# Building a nanobody interface against an Alr4036-family FMN-binding domain protein

The target is the pyridoxamine 5'-phosphate oxidase Alr4036 family FMN-binding domain-containing protein from Ignavibacteriota, and the binder is a nanobody. Every structure and every binding effect below was computed, by scoring interfaces in a structure prediction model; nothing was measured. Residues are numbered sequentially along each chain, not by an antibody scheme.

Target sequence: MTLNVKKELEQNTLTLEKVLTSIWELISDGAVNSNKPFHTPVIGTVSNDSAKIRTVVLRKFDLEKLLLIFHADIRSNKIQELIENSNLSWLFYDPTERIQVRILSTAIILTEGELFETQWNSNQLMSRRCYTITEKPGTITKFPSSGIPNQFVERLITESESELGKNNFAVAASRIKSINWLFLKSNGNISAEFNFTENGIIQN

Starting nanobody: QVQLVESGGGLVQPGGRLRLSCAASGFTFKIAKMQWYRQSPGTERELVAAIIVINGRTDYGDSVKGRFTISRDNAKTTVYLEMNSLKPEDTATYYCSAKADWSEYWGRGTQVTVSS

Structure prediction before any mutation:
Amino acid sequence: MTLNVKKELEQNTLTLEKVLTSIWELISDGAVNSNKPFHTPVIGTVSNDSAKIRTVVLRKFDLEKLLLIFHADIRSNKIQELIENSNLSWLFYDPTERIQVRILSTAIILTEGELFETQWNSNQLMSRRCYTITEKPGTITKFPSSGIPNQFVERLITESESELGKNNFAVAASRIKSINWLFLKSNGNISAEFNFTENGIIQN
Amino acid sequence: QVQLVESGGGLVQPGGRLRLSCAASGFTFKIAKMQWYRQSPGTERELVAAIIVINGRTDYGDSVKGRFTISRDNAKTTVYLEMNSLKPEDTATYYCSAKADWSEYWGRGTQVTVSS
């Protein structure tokens, strides 16, 4: 049952447990449904004294392990930044439901192992093409281009051709530390905070 | 199992040089942040140098900048600390540290003593 925040507020039945369950449902749904706004969150990384942000695709949510997963090229700035500083912020926003979810997490980068392999194998061959690019992401060129090798631009790559890009594939796995939930309304926003410790969840 | 094994410490005169090594195993080296820390009795551990293995970017503590150089050998999964122009103030136990897999791992340390 999807939480209706407006109805719960009218009935004075909104609880922190209902909010947290709703957060998990929204994230889980976003991880699998490309039509949902939680599918394409913004993430923030730290680079020296600067906060860096961009949109990523949420590829998996593991509720038991509190993991949020996205895929990237290991050569990308965001992966280099995360290796240097593992602090990773997430921003999810659903404009229809007027719900914002901010998450603080710590990330690791995976380039081998069971989770890495299952994430690589879950990609369609067409999606794997971006990892075949010979130059790292963000390389300055004289002309706009996809960077995809010419032999792959107009056709589906084979399984063996996709292995050219696997060495550039990285899985970012982030472990949730805290969540700030916000419901936007004109007469004052409603908020909740959840902190995750080894001993349990601290709710406010 | 993660192992970080430091070597190369010893007794050296002021102005001398030493090279420390840290052999690493049990984690994915290329995506790690590798560090050298030091600690003298009665003090907190102090960051000496760090290297991001994948891209080679380095950072140094102010007191060693220009005198110490951190480097890595990817084939040997080993990091080094080249210590030049050593001062008595550099006397400490030097620890290798790795940040990987949501954890920070530590070696047992190697003693460096700088005295005349």

In the starting model, all three CDRs touched the target. In CDR1, Thr28 hydrogen-bonded to target Glu112, Lys30 packed on Thr111, and Ile31 sat against Ile83 and Ile109. In CDR2, Ile52 packed on Glu84, Ile54 on Ile83, Asn55 hydrogen-bonded to Gln80, and Arg57 formed a salt bridge with Glu84. In CDR3, Trp102 lay among Leu67, Thr106, Ile108, Ala173 and Arg175, with a hydrogen bond to the backbone of Thr106. Each variant below is compared with the parent sequence, meaning the best design up to that point.

## CDR2 at the Glu84 helix

The first variant carried one CDR2 mutation, R57G. Should R57G be adopted, the target is predicted to be held more weakly, so the starting design stayed the parent. Arg57 had paired its positive charge with the negative charge of target Glu84. Glycine has no side chain to do that, which probably explains the loss; the model found no reliable placement for the variant.

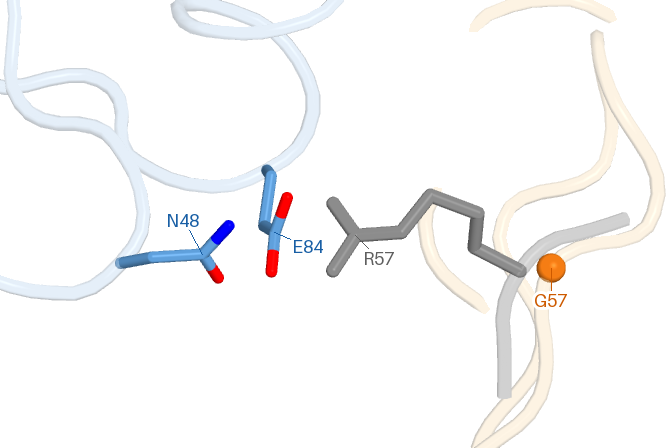
R57G in close-up, with the old side chain in gray, the new residue in orange and target residues Asn48 and Glu84 in blue. Here and below, any dashes link polar atoms that lie close in one sampled model; a bond that most other predictions lack is treated as absent in the text.

The next variant combined I52V and I54L in CDR2 with D101S in CDR3. I'd call this trio a predicted winner for binding the target, and it became the new parent. Val52 kept the packing on Glu84, while Leu54 reached Ile74 and Gln80 as well as Ile83. Residue 101 made only slight contact with Ile108 either way. Binder Lys33 also gained packing on Glu84 and a hydrogen bond to its backbone. The wider greasy contact of Leu54 may have helped, but the three changes were not separated.

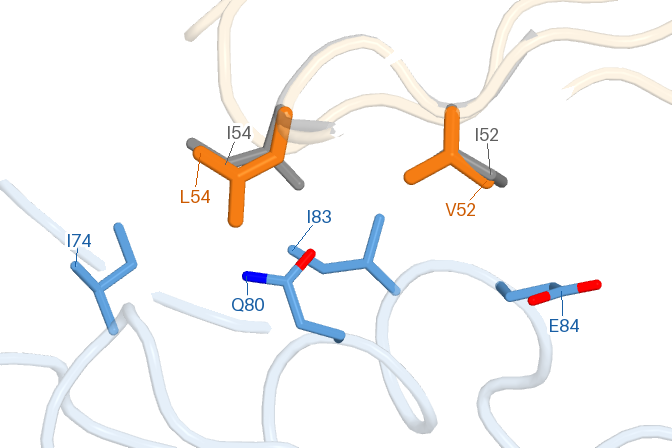
I52V and I54L in close-up, with target residues Ile74, Gln80, Ile83 and Glu84.

## CDR1 over the same helix

A32L was tried next, in CDR1. With A32L, predicted binding came out far weaker than for the parent sequence, which was kept. Ala32 had only brushed target Ile83. Leucine is also nonpolar but much bulkier, so crowding is a plausible reason, although no dependable pose emerged to show it.

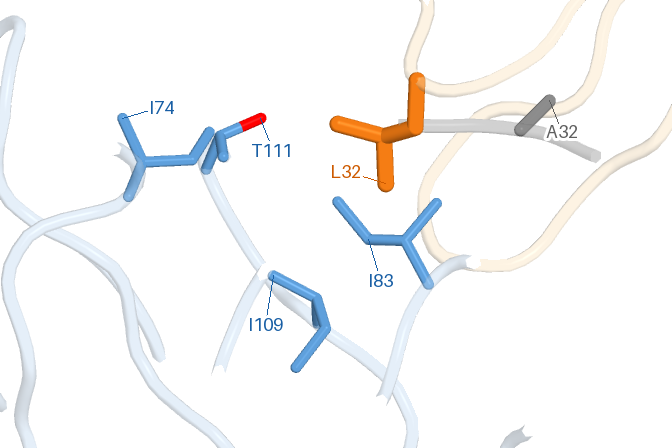
A32L in close-up, with target residues Ile74, Ile83, Ile109 and Thr111.

Another variant brought together K33R in CDR1 and L54I and D59S in CDR2. Once these were introduced, the predicted interaction between binder and target persisted about unaltered, and the parent was retained. Arg33 still packed on Glu84 but lost the hydrogen bond to its backbone, and Ile54 gave up Ile83 while keeping Ile74 and Gln80. D59S removed a negative charge lying near Glu84. Trp102 swapped its hydrogen bond to the Thr106 backbone for packing on Ala107 and Ser174. Gains and losses may have cancelled, but the set doesn't show which mattered.

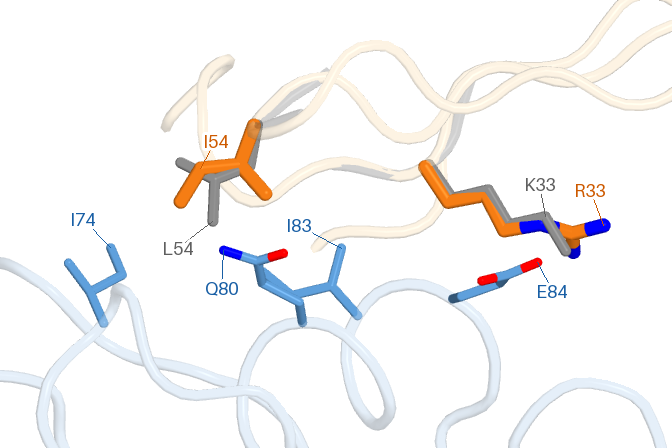
K33R and L54I in close-up, with target residues Ile74, Gln80, Ile83 and Glu84.

## CDR1 near Glu112

T28S was a single mutation at the start of CDR1. Should T28S be adopted, the target is expected to be held more weakly; the parent stood. Thr28 had hydrogen-bonded to target Glu112, whereas Ser28 made only slight contact with Glu112 and Thr111. Losing that bond is the likeliest cause, even though serine keeps a hydroxyl. Elsewhere, Lys33 lost its packing on Glu84, and Trp102 traded packing on Ala173 for a hydrogen bond to Thr106.

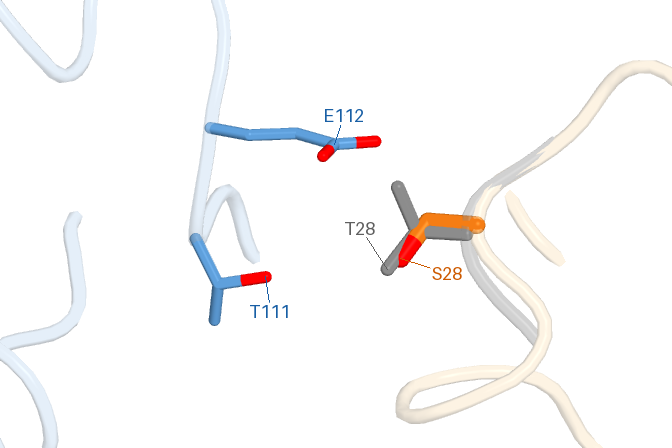
T28S in close-up, with target residues Thr111 and Glu112.

One position along, the variant was F29G. I'd call F29G a clear predicted loser for binding the target, by a large margin, so it was not carried forward. Phe29 had no steady contact with the target, and the variant had no trustworthy pose. The contacts therefore don't explain the drop. Glycine is far more flexible than phenylalanine, so a less well-held CDR1 is one possibility.

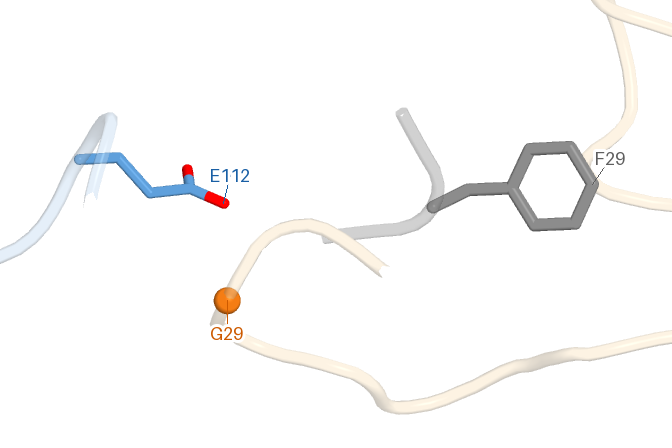
F29G laid onto the earlier design's pose, with target residue Glu112.

## The patch around Ile83 and Ile109

A triple variant joined I31L in CDR1 to L54Q and R57S in CDR2. With these three, predicted binding came out far weaker than for the parent sequence, which remained in place. In the parent, Ile31 packed on Ile83 and Ile109, Leu54 on Ile74, Gln80 and Ile83, and Arg57 held Glu84 by packing and a salt bridge. The variant put a polar side chain among nonpolar ones and removed a positive charge, both plausible costs. The model gave no firm pose, and the blame can't be divided.

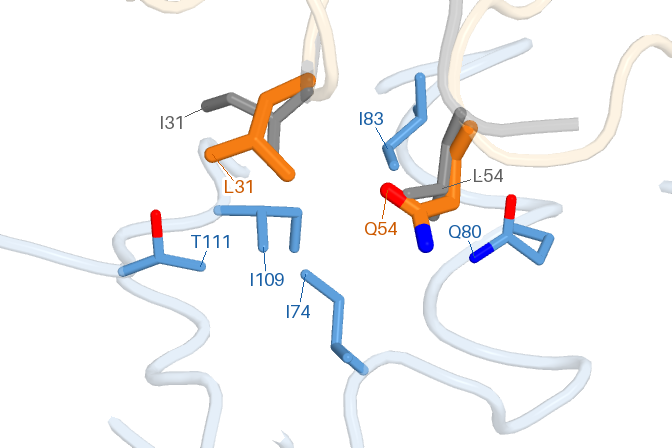
I31L and L54Q in close-up, with target residues Ile74, Gln80, Ile83, Ile109 and Thr111.

L54W then tested CDR2 residue 54 alone. Once L54W was introduced, the predicted interaction weakened greatly, and leucine was kept. Leu54 had packed on Ile74, Gln80 and Ile83. Tryptophan is also largely nonpolar but much larger, so it was probably too big for this spot; no clear binding mode came out.

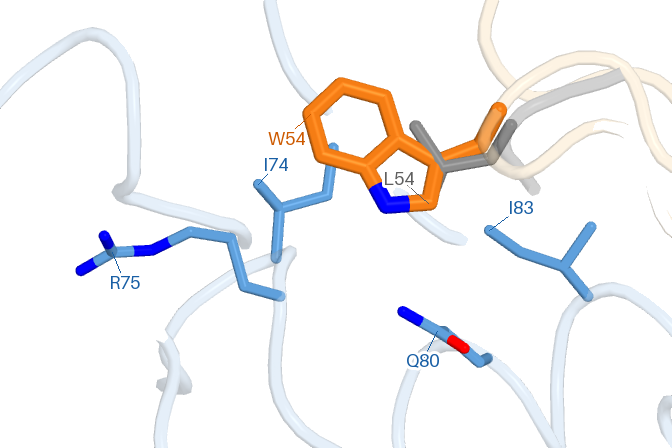
L54W in close-up, with target residues Ile74, Arg75, Gln80 and Ile83.

I31L was also tried by itself. Should I31L be adopted, the target is predicted to be held more weakly, and the parent again stayed. Leu31 kept its packing on Ile109 but exchanged Ile83 for Thr111. Isoleucine and leucine are equally greasy and similar in size, so the difference probably lies in shape: isoleucine branches closer to the backbone.

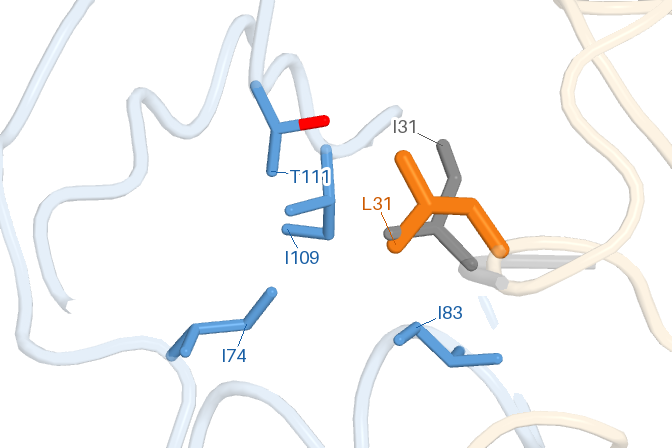
I31L in close-up, with target residues Ile74, Ile83, Ile109 and Thr111.

## Residue 57 and its charged neighbor

R57K swapped one positively charged CDR2 residue for another. I'd call R57K a predicted winner for binding the target, and it joined the parent sequence. Lys57 kept both the packing and the salt bridge with Glu84 and added a hydrogen bond to target Asn48. That extra polar contact, with the charge preserved, is the likely reason.

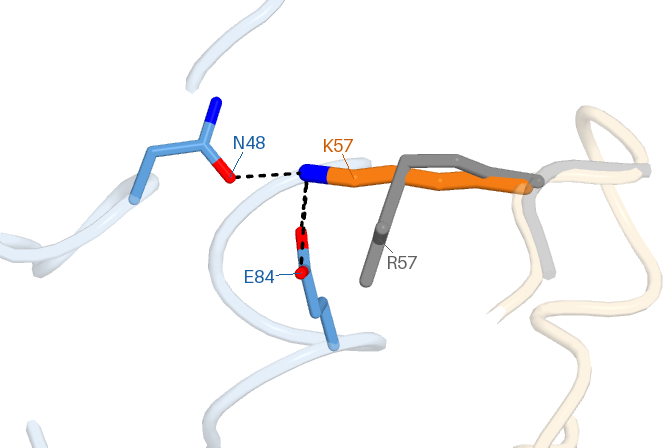
R57K in close-up, with target residues Asn48 and Glu84.

## CDR1 from Phe29 to Ile31

The following variant spanned all three loops: K30F in CDR1, L54V in CDR2 and S103G in CDR3. With this set, computed binding came out far weaker than for the parent sequence, which was unchanged. Lys30 had packed on Thr111 and Leu54 on Ile74 and Ile83, while Ser103 had no steady contact. K30F removed a positive charge and L54V shortened a greasy side chain. Either could have hurt, but with no convincing pose the cause stays open.

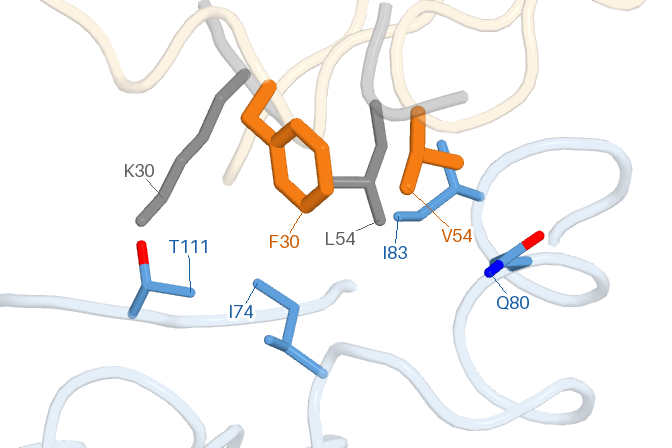
K30F and L54V in close-up, with target residues Ile74, Gln80, Ile83 and Thr111.

F29G returned, now in the parent carrying Lys57. Once F29G was introduced, the modelled interaction again weakened greatly, and Phe29 stayed. It still had no steady target contact to lose, and glycine again left the model without a settled pose. The new residue 57 had not made glycine tolerable here.

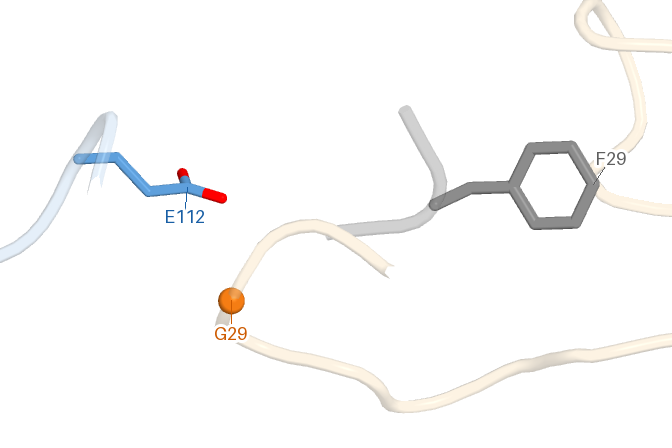
F29G laid onto the Lys57-bearing design's pose, with target residue Glu112.

I31V came next, in CDR1. Should I31V be adopted, the target is predicted to be held more tightly, and valine entered the parent sequence. Val31 packed on Ile83 and Ile109 just as Ile31 had, so the contacts don't explain the gain. Valine is slightly smaller and keeps the branch near the backbone, which may suit the site.

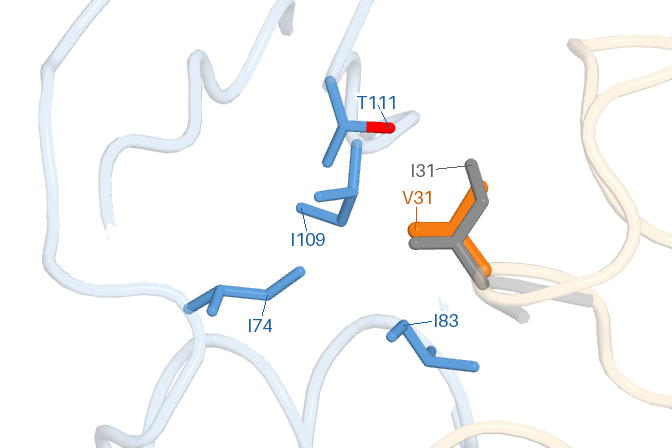
I31V in close-up, with target residues Ile74, Ile83, Ile109 and Thr111.

## Across CDR2

This variant changed three CDR2 residues: V52T, L54V and N55S. I'd call the set a heavy predicted loser for binding the target, and it was dropped. Thr52 kept its packing on Ile83 and Glu84 and even gained a hydrogen bond to Glu84. Val54, however, retained only Ile74, and Ser55 lost Asn55's hydrogen bond to Gln80. Lys33 also lost its bond to the Glu84 backbone, and Lys30 moved its packing from Thr111 to Ile74. The lost contacts probably outweighed the new one, though no single mutation can be blamed.

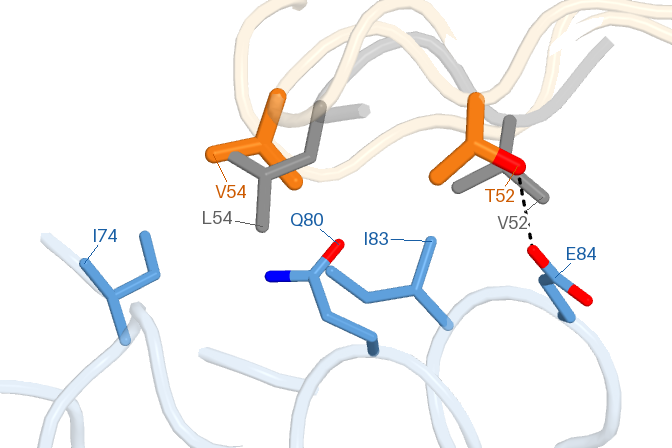
V52T and L54V in close-up, with target residues Ile74, Gln80, Ile83 and Glu84.

## CDR1 and its neighbors

A32L was revisited in the parent with Val31 and Lys57. With A32L, predicted binding came out far weaker than for the parent sequence, so alanine stayed. This time a pose was visible, and it had shifted. Leu32 packed on Ile83 and Ile109, but Val31 lost both, and Thr28 lost its hydrogen bond to Glu112. Phe29 now packed on Glu112, and Lys33 turned to Ile83. Leucine seems to have replaced valine's contacts rather than added to them, at the cost of a polar anchor.

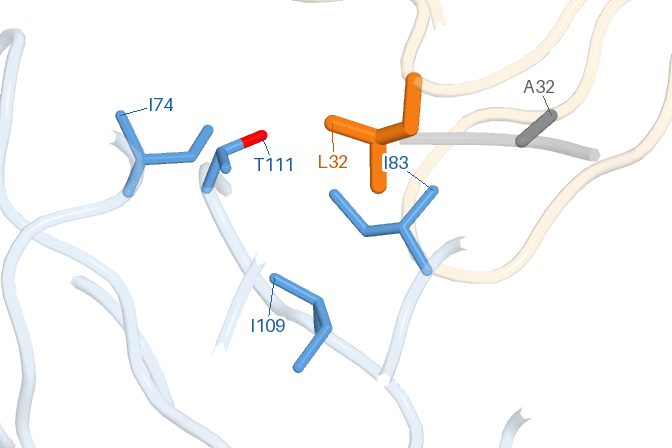
A32L in the Val31 background, with target residues Ile74, Ile83, Ile109 and Thr111.

Another triple variant contained V31F in CDR1 with L54V and K57I in CDR2. Once these were introduced, the predicted interaction weakened greatly, and the parent was kept. K57I gave up the positive charge that had paired with Glu84, as well as the hydrogen bond to Asn48. V31F put a bulky ring where a small side chain had met Ile83 and Ile109. Both are plausible faults, but they were not tested apart, and no stable pose was found.

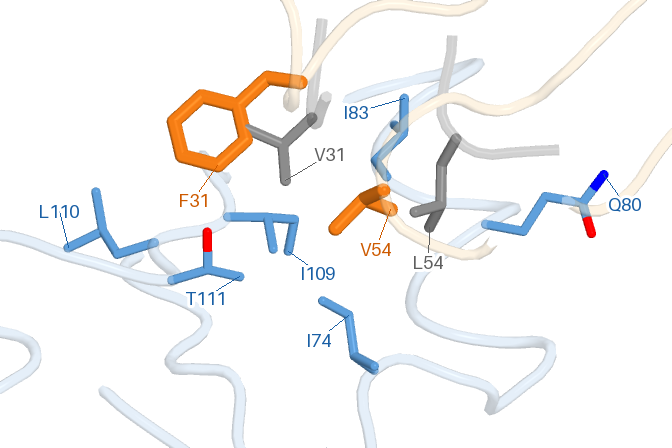
V31F and L54V in close-up, with target residues Ile74, Gln80, Ile83, Ile109, Leu110 and Thr111.

F29G was then tried alone in the Val31 parent. Should F29G be adopted, the target is predicted to be held far more weakly, and phenylalanine remained. As before, Phe29 had no steady target contact and the variant no secure pose, so the contacts give no reason.

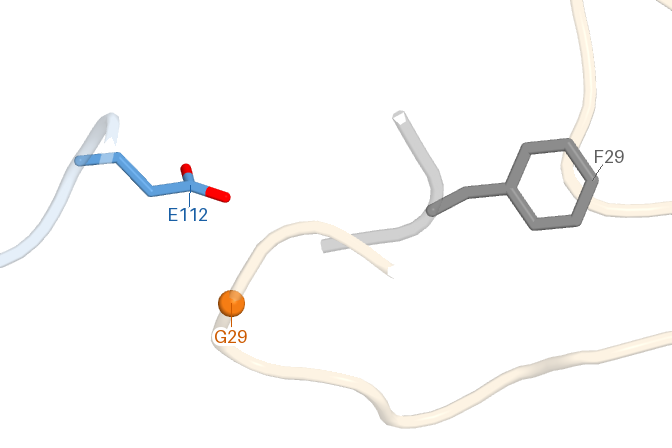
F29G laid onto the Val31-bearing design's pose, with target residue Glu112.

The next variant put F29G and A32L, both in CDR1, together with S103D in CDR3. I'd call this combination a predicted winner for binding the target, and it replaced the parent. The pose shifted, and Leu32 took over Ile83 and Ile109 from Val31. Unlike with A32L alone, Thr28 kept its bond to Glu112, and the backbone of Gly29 added another. Lys30 gained packing on Ile74 and a backbone hydrogen bond to Thr111; Ser101 packed on Leu110. Lys33 lost its packing on Glu84. Glycine's flexibility may have let CDR1 accommodate leucine, but Asp103, which had no steady contact, was never tested alone.

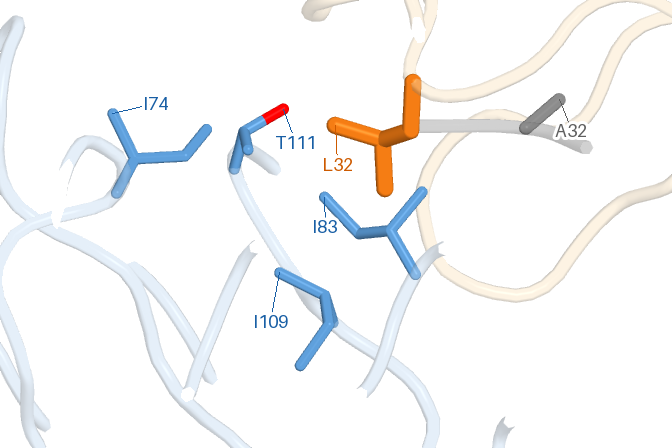
A32L in the variant that also carries F29G and S103D, with target residues Ile74, Ile83, Ile109 and Thr111.

That last variant was the best overall, and its predicted binding is far stronger than that of the starting design.

Final nanobody: QVQLVESGGGLVQPGGRLRLSCAASGFTGKVLKMQWYRQSPGTERELVAAIVVLNGKTDYGDSVKGRFTISRDNAKTTVYLEMNSLKPEDTATYYCSAKASWDEYWGRGTQVTVSS

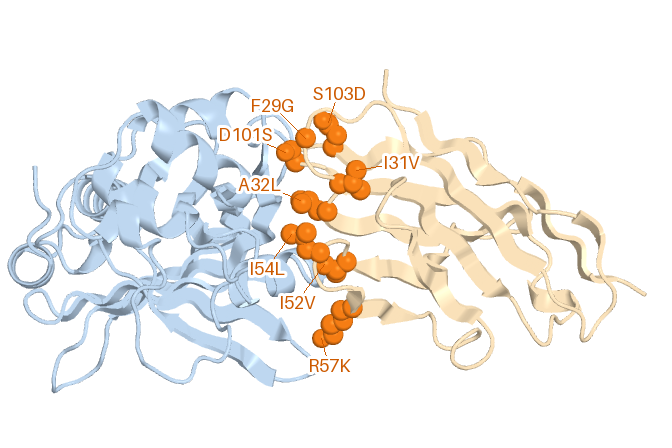
The whole final complex, with the target in pale blue, the nanobody in pale orange, and side chains that differ from the start shown as orange spheres.

## What this target wants from a binder

The predictions favor a greasy center with polar and charged anchors around it. For the center, Leu32 covers target Ile83 and Ile109, Leu54 covers Ile74 and Gln80, and Trp102 packs on Ile108, Leu110 and Ala173. Trp102 was never varied, so its importance is inferred from contacts alone.

Residue 57 should carry a positive charge to meet Glu84. Lysine did better than arginine, glycine did worse, and serine and isoleucine appeared only in losing combinations. Residue 28 is best left as threonine, since even serine weakened the predicted hold on Glu112. Lys33 reaches the Glu84 backbone, though arginine was tolerated within a neutral set.

At residue 54, a mid-sized greasy side chain looks best. Tryptophan failed alone; valine and glutamine failed only alongside other changes, and isoleucine was tolerated in company. At residue 31, valine beat isoleucine, and leucine was worse. Asn55 is worth keeping with caution, because its loss was tested only in a group.

Finally, residues 29 and 32 should be judged together. Glycine at 29 and leucine at 32 each looked harmful alone, yet both belong to the best design, with S103D's share unknown. The predictions advise against bulk at 54, against losing the charge at 57, and against assuming that a mutation that fails alone will fail in every background.